# Antibody variants against the strands and loops of TsaE

The binder covers a surface of β-strands and neighbouring loops on TsaE, a tRNA threonylcarbamoyladenosine biosynthesis protein from Bacteroidota.

Target sequence: MTQVYRLEEADSMVQKILTLSKHNIFLFEGSMGVGKTTLIKSFCKHLSVIDTVSSPTFSLVNEYKNTSHESIFHFDCYRLDSEEEAFDFGAEEYLDSGSVCLIEWPDKIQSLLPEMVHSIQLDYINQNTRKIKFD

Starting antibody Fv: VH: EVQLVQSGAEVKKPGASVKVSCKASGYTLTNDLIHWVRQAPGQGLEWIGYILIIYDDTTYRRKFQGRVTMTADTSTSTVYMELSSLRSEDTAVYYCARINVREEDPDMDYWGQGTLVTVSS VL: DVQVTQSPSSLSASVGDRVTITCRSSQSIDDDDVFSRLSWYLHKPGKAPQLLIYEISNRASGVPDRFSGSGSGTDFTLTISSLQPEDFATYYCQQKRGDTVTFGQGTKVEIK

Here is the predicted structure of the unmutated complex.
């Protein structure tokens, strides 16, 4: 599914994606500055996350809780030097957990990813507008 | 086949306005950006601005702010660029070019044939 | 404002030569929260410009593989591995930054 949307329409777009989704792992692809983390905040809002959502700054993964005490894992793989680094700090445990995983820069851990995932590609159109491709 | 067809050459006096059209054939301008770029004699390419058609969003290069207006008529698949208060340095070939969000080439992949605008006393 | 400078301004080369054109931007493509993208265009007299390379290194549809792009940060290169008679043209790099577009001044490639 490919659509152009305004940033102010992000919440309705995320609701549509979640309605169509069949898997718990979401890969967020796109250039730096395109708004992957901003879209992840909208995902977390729709998943009823109670924590403050931000890019991981002290680790590669943030864990959030929702109102049902379920975990949501937010990865940012931008600064990984190798897949071995992700493996060493236990990335597979999160990916195999059955919890929702929201993963930025997923190409950095490509060989660790399971087959049953969703891909979200973001492209910049203008300051207020994005293109989204959901698979 | 995608084609962008522009209106014909124009000769204008200083202080007048010109309105150049850019019509898409072979598809509908639903989710496209249409950029306008000009080339004055002996000069390089100069970006003027764009219109994002679905939202009627326009962005203009600062030097053209206040003199340029871009509009779209989706029922005819046509975009217009109007440049007012013409000066001799506005003499150029004006091109429209598209960025289509449905194509793999996310940049200006199709260009119009160009419209010569001559501004002379 | 973004400034984009190409080098050289012109060059002469023979068919079969390797040609390299450089592009330098005043604003890094890898910097800040601002979205940025770099592309290369070919322009022949009497014809519309043609997209060659988008996103630094990706060839546009129908562009021969003798054309390649590379670079990062502020410095970018277009390479023609084996110049052909049809490659004489003016080449432009272009940076998009946020909502604005800047073309380089152009590099004219002349065939001896």
């Amino acid at each position: 599914m490919t659509q152009v949307y305004r940033l102010e329409e992000a919440d309705s777009m995320v609701q549509k994606i979640l309605t169509l989704s069949k898997h718990n792992i979401f890969l967020f692809e796109g250039s730096m500055g395109v708004g992957k983390t901003t879209l992840i905040k909208s995902f977390c809002k729709h998943l009823s996350v109670i924590d403050t959502v931000s890019s991981p700054t002290f680790s590669l993964v943030n864990e959030y809780k929702n109102t049902s005490h379920e975990s949501i894992f937010h990865f940012d793989c931008y600064r990984l030097d190798s897949e071995e680094e992700a493996f060493d700090f236990g990335a597979e445990e999160y990916l195999d957990s059955g919890s929702v995983c929201l993963i930025e820069w997923p190409d950095k851990i490509q060989s660790l990813l399971p087959e049953m995932v969703h891909s979200i590609q973001l492209d910049y159109i203008n300051q207020n507008t994005r293109k989204i491709k959901f698979d | 086949e995608v084609q962008l067809v522009q209106s014909g050459a124009e000769v204008k006096k200083p202080g007048a306005s010109v309105k150049v059209s850019c019509k898409a054939s072979g598809y509908t301008l639903t989710n496209d950006l249409i950029h306008w770029v000009r080339q004055a004699p002996g000069q390089g390419l100069e970006w003027i601005g764009y219109i994002l058609i679905i939202y009627d969003d326009t962005t203009y290069r600062r030097k053209f702010q206040g003199r340029v207006t871009m509009t779209a008529d989706t029922s005819t698949s046509t975009v217009y660029m109007e440049l007012s208060s013409l000066r001799s340095e506005d003499t150029a070939v004006y091109y429209c070019a598209r960025i289509n969000v449905r194509e793999e080439d996310p940049d200006m992949d199709y260009w119009g044939q160009g419209t010569l605008v001559t501004v002379s006393s | 404002d973004v400034q984009v400078t190409q080098s050289p301004s012109s060059l002469s080369a023979s068919v079969g030569d390797r040609v390299t054109i450089t592009c330098r931007s005043s604003q890094s493509i890898d910097d800040d929260d601002v979205f940025s993208r770099l592309s290369w265009y070919l322009h022949k007299p009497g014809k519309a410009p043609q997209l060659l390379i988008y996103e630094i290194s990706n060839r546009a549809s129908g562009v021969p593989d003798r054309f390649s792009g590379s670079g990062s940060g502020t410095d970018f290169t277009l390479t023609i591995s084996s110049l052909q008679p049809e490659d004489f043209a003016t080449y432009y790099c272009q940076q998009k930054r946020g909502d604005t577009v800047t073309f380089g001044q152009g590099t004219k490639v002349e065939i001896k």

All structures and binding effects here come from computation, not experiment. Numbering runs sequentially along each chain, following no antibody scheme. Binder residues are marked heavy or light. Each variant is built from and compared with the template, the best design so far.

## Heavy-chain loops on the strands

Problem: What happens with heavy L33I and L52A?

Solution: Predicted affinity falls sharply. Both leucines rest on target Ile125, and heavy Leu52 also meets target Thr129. The variant cannot be placed reliably, so lost hydrophobic packing is only an inference. The starting design remains the template.

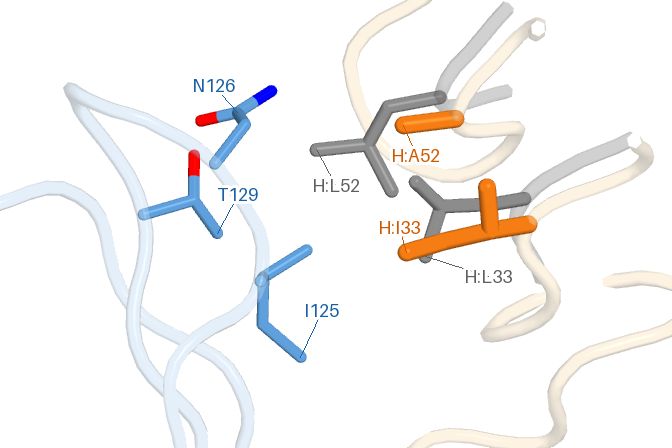
Heavy L33I and L52A near target Ile125 and Thr129, with old side chains gray, new ones orange and target residues blue. Throughout, dashed lines are the polar contacts of just the one model drawn; some don't hold up in repeat predictions, and the text doesn't count them.

Problem: How do heavy R102M and P106L fare?

Solution: Computed binding goes up greatly. Neither original CDR-H3 residue keeps steady contact with the target. Heavy Met102 now reaches target Thr2, while heavy Leu106 lies against target Asp123 and Lys131, probably covering their nonpolar portions. Both mutations enter the template and share the credit.

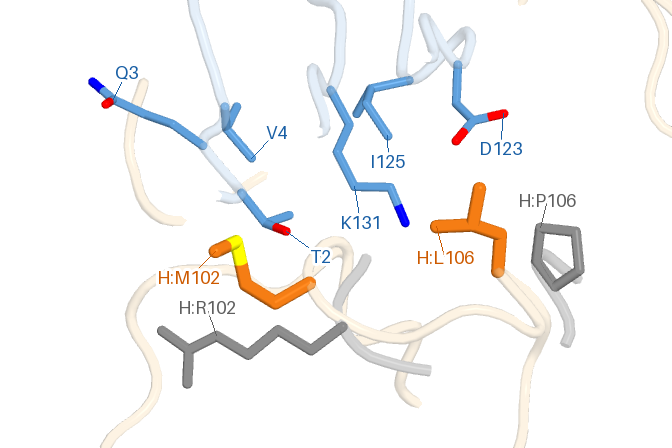
Heavy R102M and P106L near target Thr2, Asp123 and Lys131.

Problem: What about heavy D57P with V101Y?

Solution: The pair is expected to hurt badly and is dropped. Heavy Asp57 normally forms a salt bridge with target Arg6 and a hydrogen bond with Asn126. Heavy Val101 fits against target Val4 and Ile125, its backbone bonding to Lys131. No dependable pose emerges, but proline removes the charge and tyrosine may be too bulky.

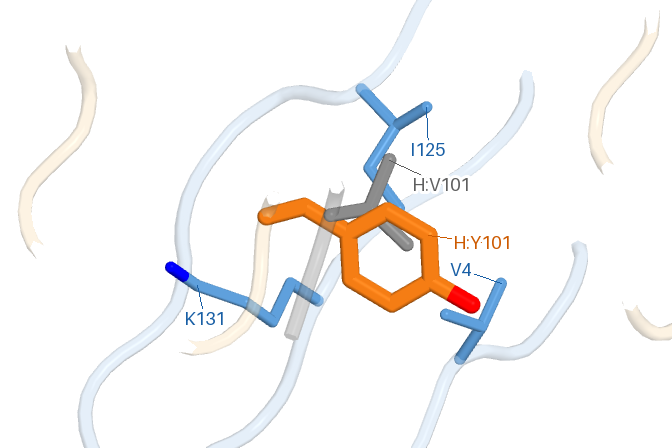
Heavy V101Y beside target Val4, Ile125 and Lys131.

## Around target Tyr124 and Asn126

Problem: What follows from light F35L and D99L?

Solution: The variant is far less likely to bind, by the model, and is set aside. In the template, light Phe35 leans on target Tyr124, and light Asp99 hydrogen-bonds to target Tyr124 and the Gln127 backbone. A leucine side chain cannot make those bonds, a plausible cause, although the new pose is uncertain.

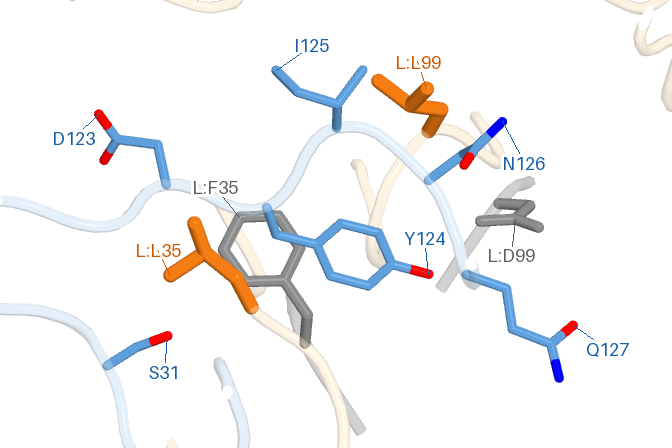
Light F35L and D99L, laid onto the template's pose, near target Tyr124, Asn126 and Gln127.

Problem: How does heavy L33P combine with light G98A?

Solution: Predicted affinity falls, so the template stands. Heavy Pro33 still meets target Ile125, and light Ala98 presses on target Tyr124, which glycine only grazes. However, light Asp99 loses its bond to target Tyr124, and heavy Val101 leaves target Ile125. These losses may outweigh the added packing.

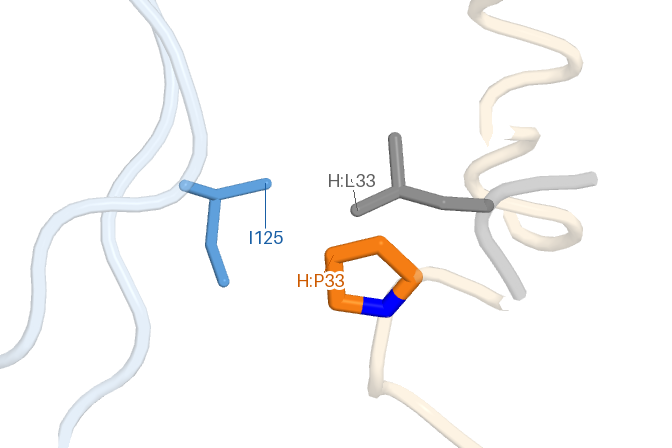
Heavy L33P beside target Ile125.

Problem: What do heavy Y55Q and D57Q do?

Solution: They are predicted to destabilize the complex greatly, and neither is kept. Heavy Gln55 hydrogen-bonds to target Arg6 but lacks tyrosine's contact with target Thr129. Heavy Gln57 retains the bond to target Asn126 but not the salt bridge to Arg6. Neutral hydrogen bonds seem a poor substitute for charge pairing and ring packing.

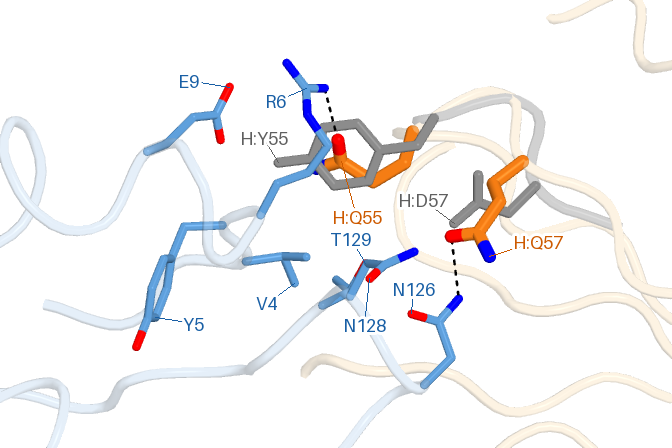
Heavy Y55Q and D57Q near target Arg6, Asn126 and Thr129.

Problem: Where do heavy L52H and light F35Q lead?

Solution: Computed binding goes down steeply, leaving the template unchanged. Heavy His52 only brushes target Ile125 and Thr129, where leucine sits snugly. Light Gln35 adds contact with target Ser31 and a bond to the Tyr124 backbone, which apparently cannot compensate for replacing hydrophobic side chains with polar ones.

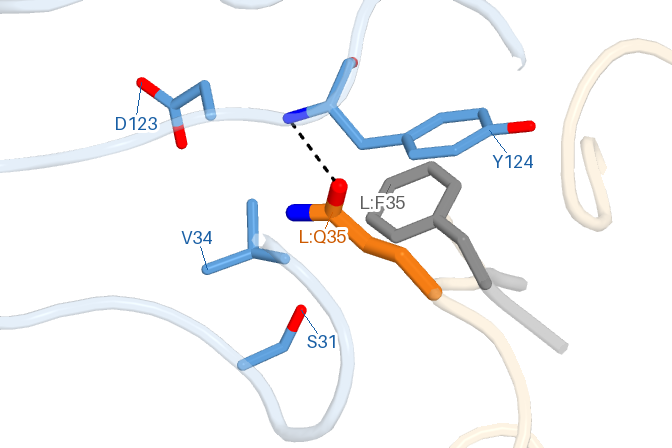
Light F35Q beside target Ser31 and Tyr124.

## The target's first strand and Met32 loop

Problem: What is the effect of heavy M102W with light D32P?

Solution: Predicted affinity rises. Heavy Trp102 spreads across target Thr2, Gln3 and Val4, whereas methionine reaches only Thr2. Light Pro32 settles against target Met32, which aspartate scarcely meets. Heavy Tyr50 gains packing on target Asn126, though heavy Glu103 loses a backbone bond to target Lys131. Broader nonpolar contact probably explains the gain, and both mutations join the template.

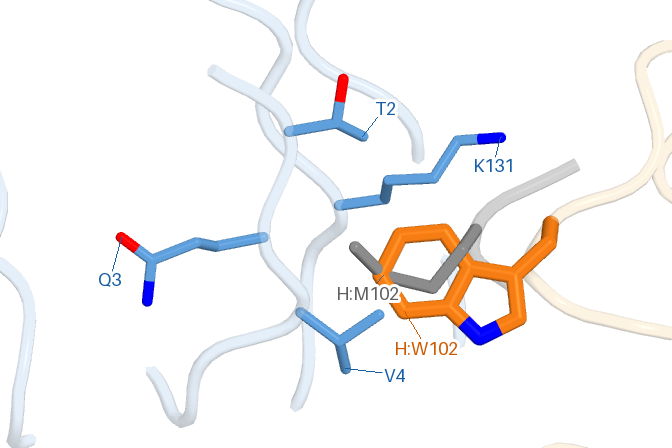
Heavy M102W beside target Thr2, Gln3 and Val4.

Problem: How do heavy V101D and light S36V compare with that template?

Solution: They are expected to hurt severely and are discarded. Light Ser36 merely skims target Met32, while heavy Val101 sits on target Val4 and Ile125. Burying a charge against that hydrophobic patch is probably costly, but there is no trustworthy pose to confirm it.

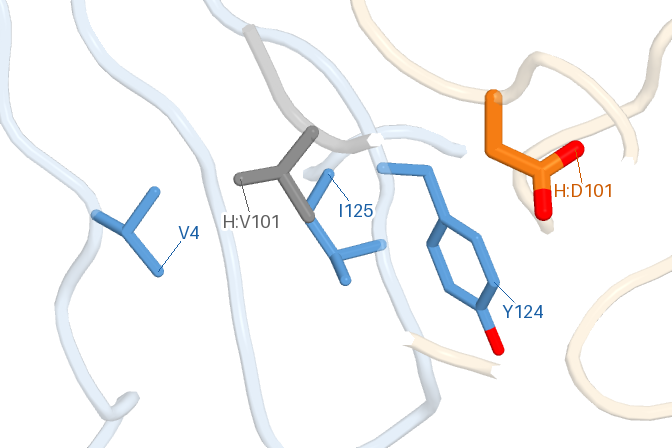
Heavy V101D, laid onto the template's pose, near target Val4 and Ile125.

## The CDR3 loops and CDR-L1

Problem: What comes of heavy L106R and light G98Y?

Solution: Predicted affinity falls a long way, and the template stays. Heavy Arg106 trades leucine's packing on target Asp123 for a salt bridge but approaches the positive target Lys133. Light Tyr98 presses on target Tyr124. The pose shifts, parting light Pro32 from target Met32 and breaking the bond from light Asp99 to target Tyr124. Repulsion, crowding or both may be responsible.

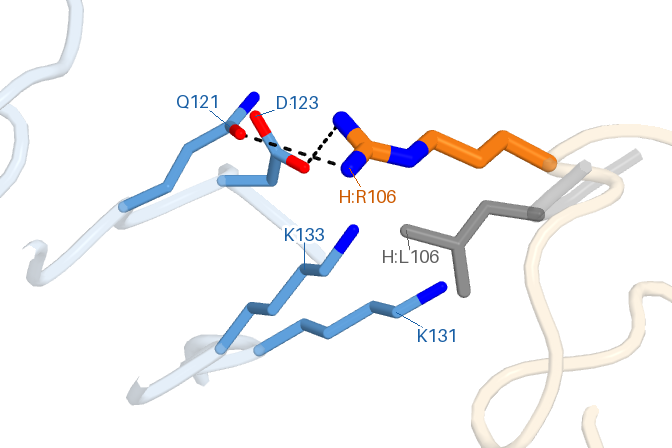
Heavy L106R near target Asp123 and Lys133, with the template laid onto the new pose.

Problem: What about light D31N and T100P?

Solution: By the model, binding becomes much less likely, and both are dropped. Light Asp31 hardly reaches target Met32 and Gly33, and light Thr100 has no lasting target contact. The variant has no reliable pose, and these sparse contacts do not explain the result.

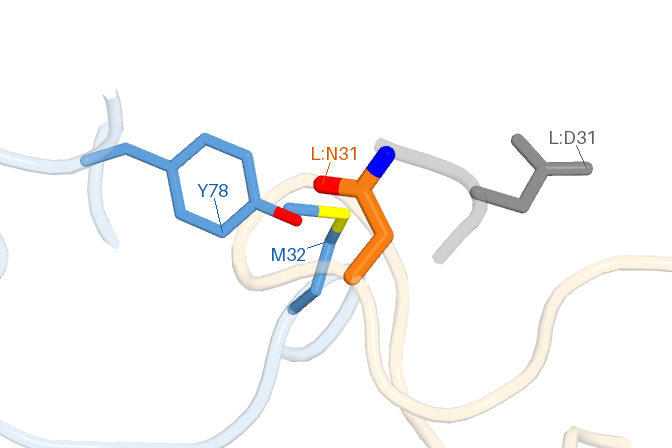
Light D31N, laid onto the template's pose, near target Met32 and Tyr78.

Problem: How does the complex respond to heavy D57S and light D99R?

Solution: It is predicted to be strongly destabilized, so neither is retained. Serine cannot reproduce the salt bridge from heavy Asp57 to target Arg6, and arginine cannot accept hydrogen bonds as light Asp99 can at target Tyr124 and Gln127. With the pose unresolved, either loss could matter.

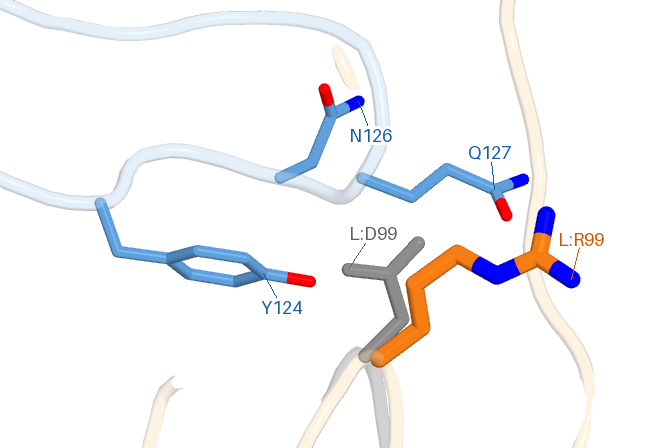
Light D99R, laid onto the template's pose, near target Tyr124, Asn126 and Gln127.

Problem: What results from light D31S and S36K?

Solution: Computed binding goes down sharply, and the template holds. Both original residues lie at the fringe of target Met32, and the variant finds no convincing placement. The contacts leave the cause open.

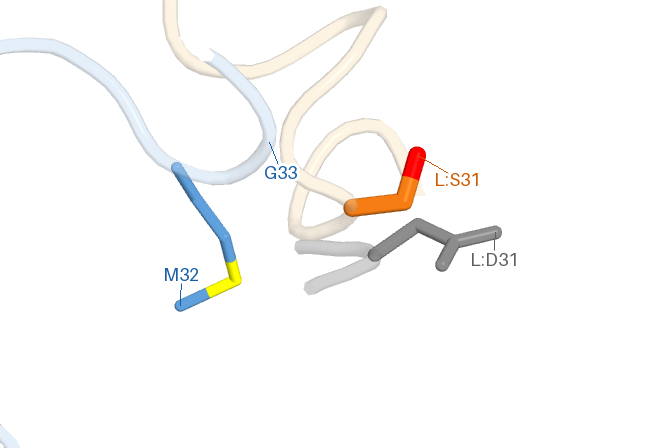
Light D31S, laid onto the template's pose, near target Met32 and Gly33.

## The first-strand face and the light-chain rim

Problem: How do heavy Y55L and light F35L perform?

Solution: They are expected to hurt considerably and are not adopted. The binder shifts: heavy Leu55 meets target Val4 and Arg6 but not Thr129, and light Leu35 extends from target Tyr124 to Asn126 and Gln127. Despite other new contacts, heavy Asp57 loses its bond to target Asn126 and heavy Val101 leaves target Val4. The aromatic rings may help set the binder's orientation.

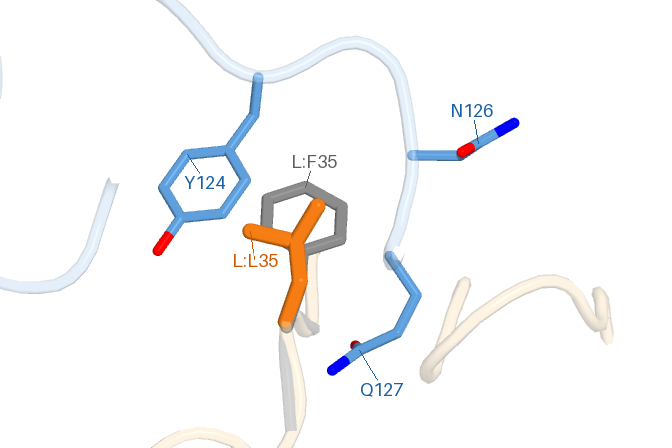
Light F35L near target Tyr124, Asn126 and Gln127, with the template laid onto the new pose.

Problem: What changes with heavy W102M and light D31N?

Solution: Predicted affinity falls, so the template is kept. Heavy Met102 touches target Thr2 but gives up Gln3 and Val4, and light Asn31 loses aspartate's faint contacts. Heavy Glu103 regains its bond to target Lys131, while heavy Tyr50 stops packing on target Asn126. This supports tryptophan's value without isolating it.

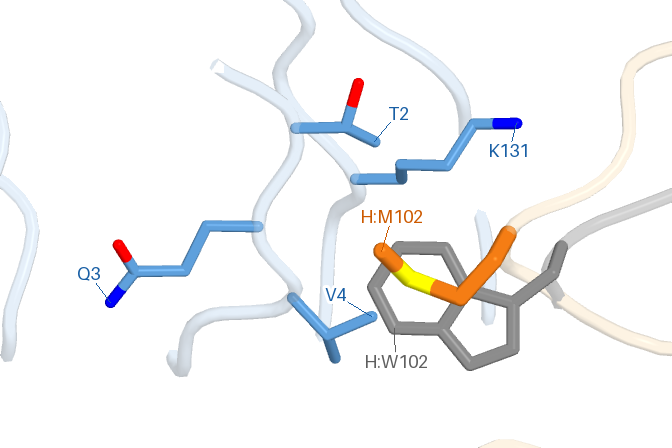
Heavy W102M beside target Thr2, Gln3 and Val4.

Problem: What do heavy D57Y and light D31L bring?

Solution: Computed binding goes down heavily, and neither carries forward. Heavy Tyr57 only grazes target Arg6 and Asn126, forfeiting aspartate's salt bridge and hydrogen bond. Light Leu31 makes no steady contact, and light Asp99 loses its bond to target Tyr124. The eroded polar network is a likely cause.

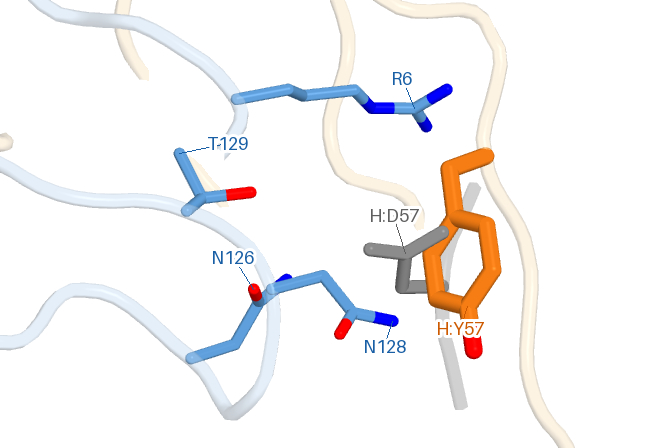
Heavy D57Y beside target Arg6 and Asn126.

Problem: How does heavy Y55R pair with light V34I?

Solution: The variant is less likely to bind, by the model, and is passed over. Heavy Arg55 forms a salt bridge with target Glu9 but lacks tyrosine's contact with target Thr129 and sits beside target Arg6, where repulsion may offset the gain. Light Ile34, like valine, is marginal to the interface.

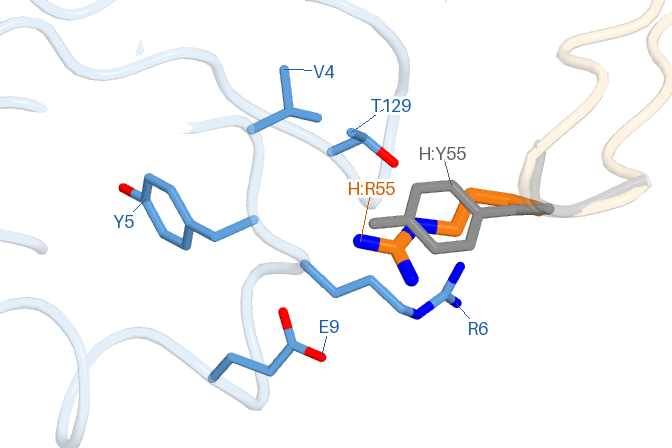
Heavy Y55R near target Arg6, Glu9 and Thr129.

## The whole interface

The best design carries heavy R102W and P106L and light D32P. Its predicted affinity is far above that of the start, and its interface is modelled with confidence.

Final sequence: VH: EVQLVQSGAEVKKPGASVKVSCKASGYTLTNDLIHWVRQAPGQGLEWIGYILIIYDDTTYRRKFQGRVTMTADTSTSTVYMELSSLRSEDTAVYYCARINVWEEDLDMDYWGQGTLVTVSS VL: DVQVTQSPSSLSASVGDRVTITCRSSQSIDDPDVFSRLSWYLHKPGKAPQLLIYEISNRASGVPDRFSGSGSGTDFTLTISSLQPEDFATYYCQQKRGDTVTFGQGTKVEIK

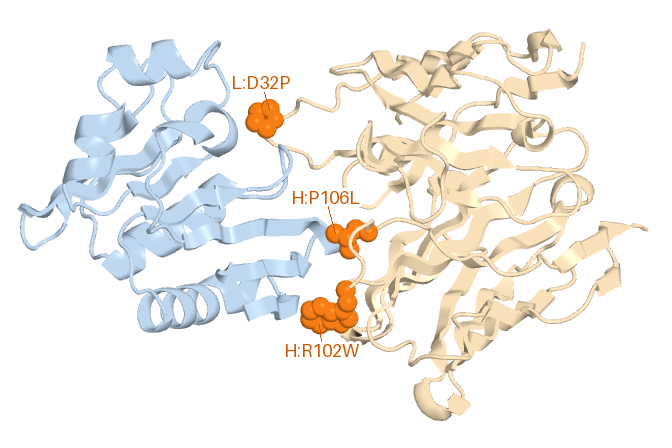
The final complex, with the target pale blue, the binder pale orange and side chains that differ from the start as orange spheres.

The predictions favor a hydrophobic centre, with heavy Leu52 and Val101 on target Ile125, flanked by acidic anchors: heavy Asp57 for target Arg6 and Asn126, and light Asp99 for target Tyr124 and Gln127. Aromatic rings complete it, with heavy Tyr50 at target Asn126, heavy Tyr55 at target Arg6 and Thr129, and light Phe35 at target Tyr124.

At the edges, they favor nonpolar coverage: heavy Trp102 along target Thr2 to Val4, heavy Leu106 on target Asp123, and light Pro32 on target Met32.

Because the mutations come in pairs, individual preferences remain inferences. On that basis, the predictions favor avoiding loss of either acidic anchor, polar or bulky replacements in the centre, positive charges beside target Arg6 or Lys133, and side chains added at light Gly98.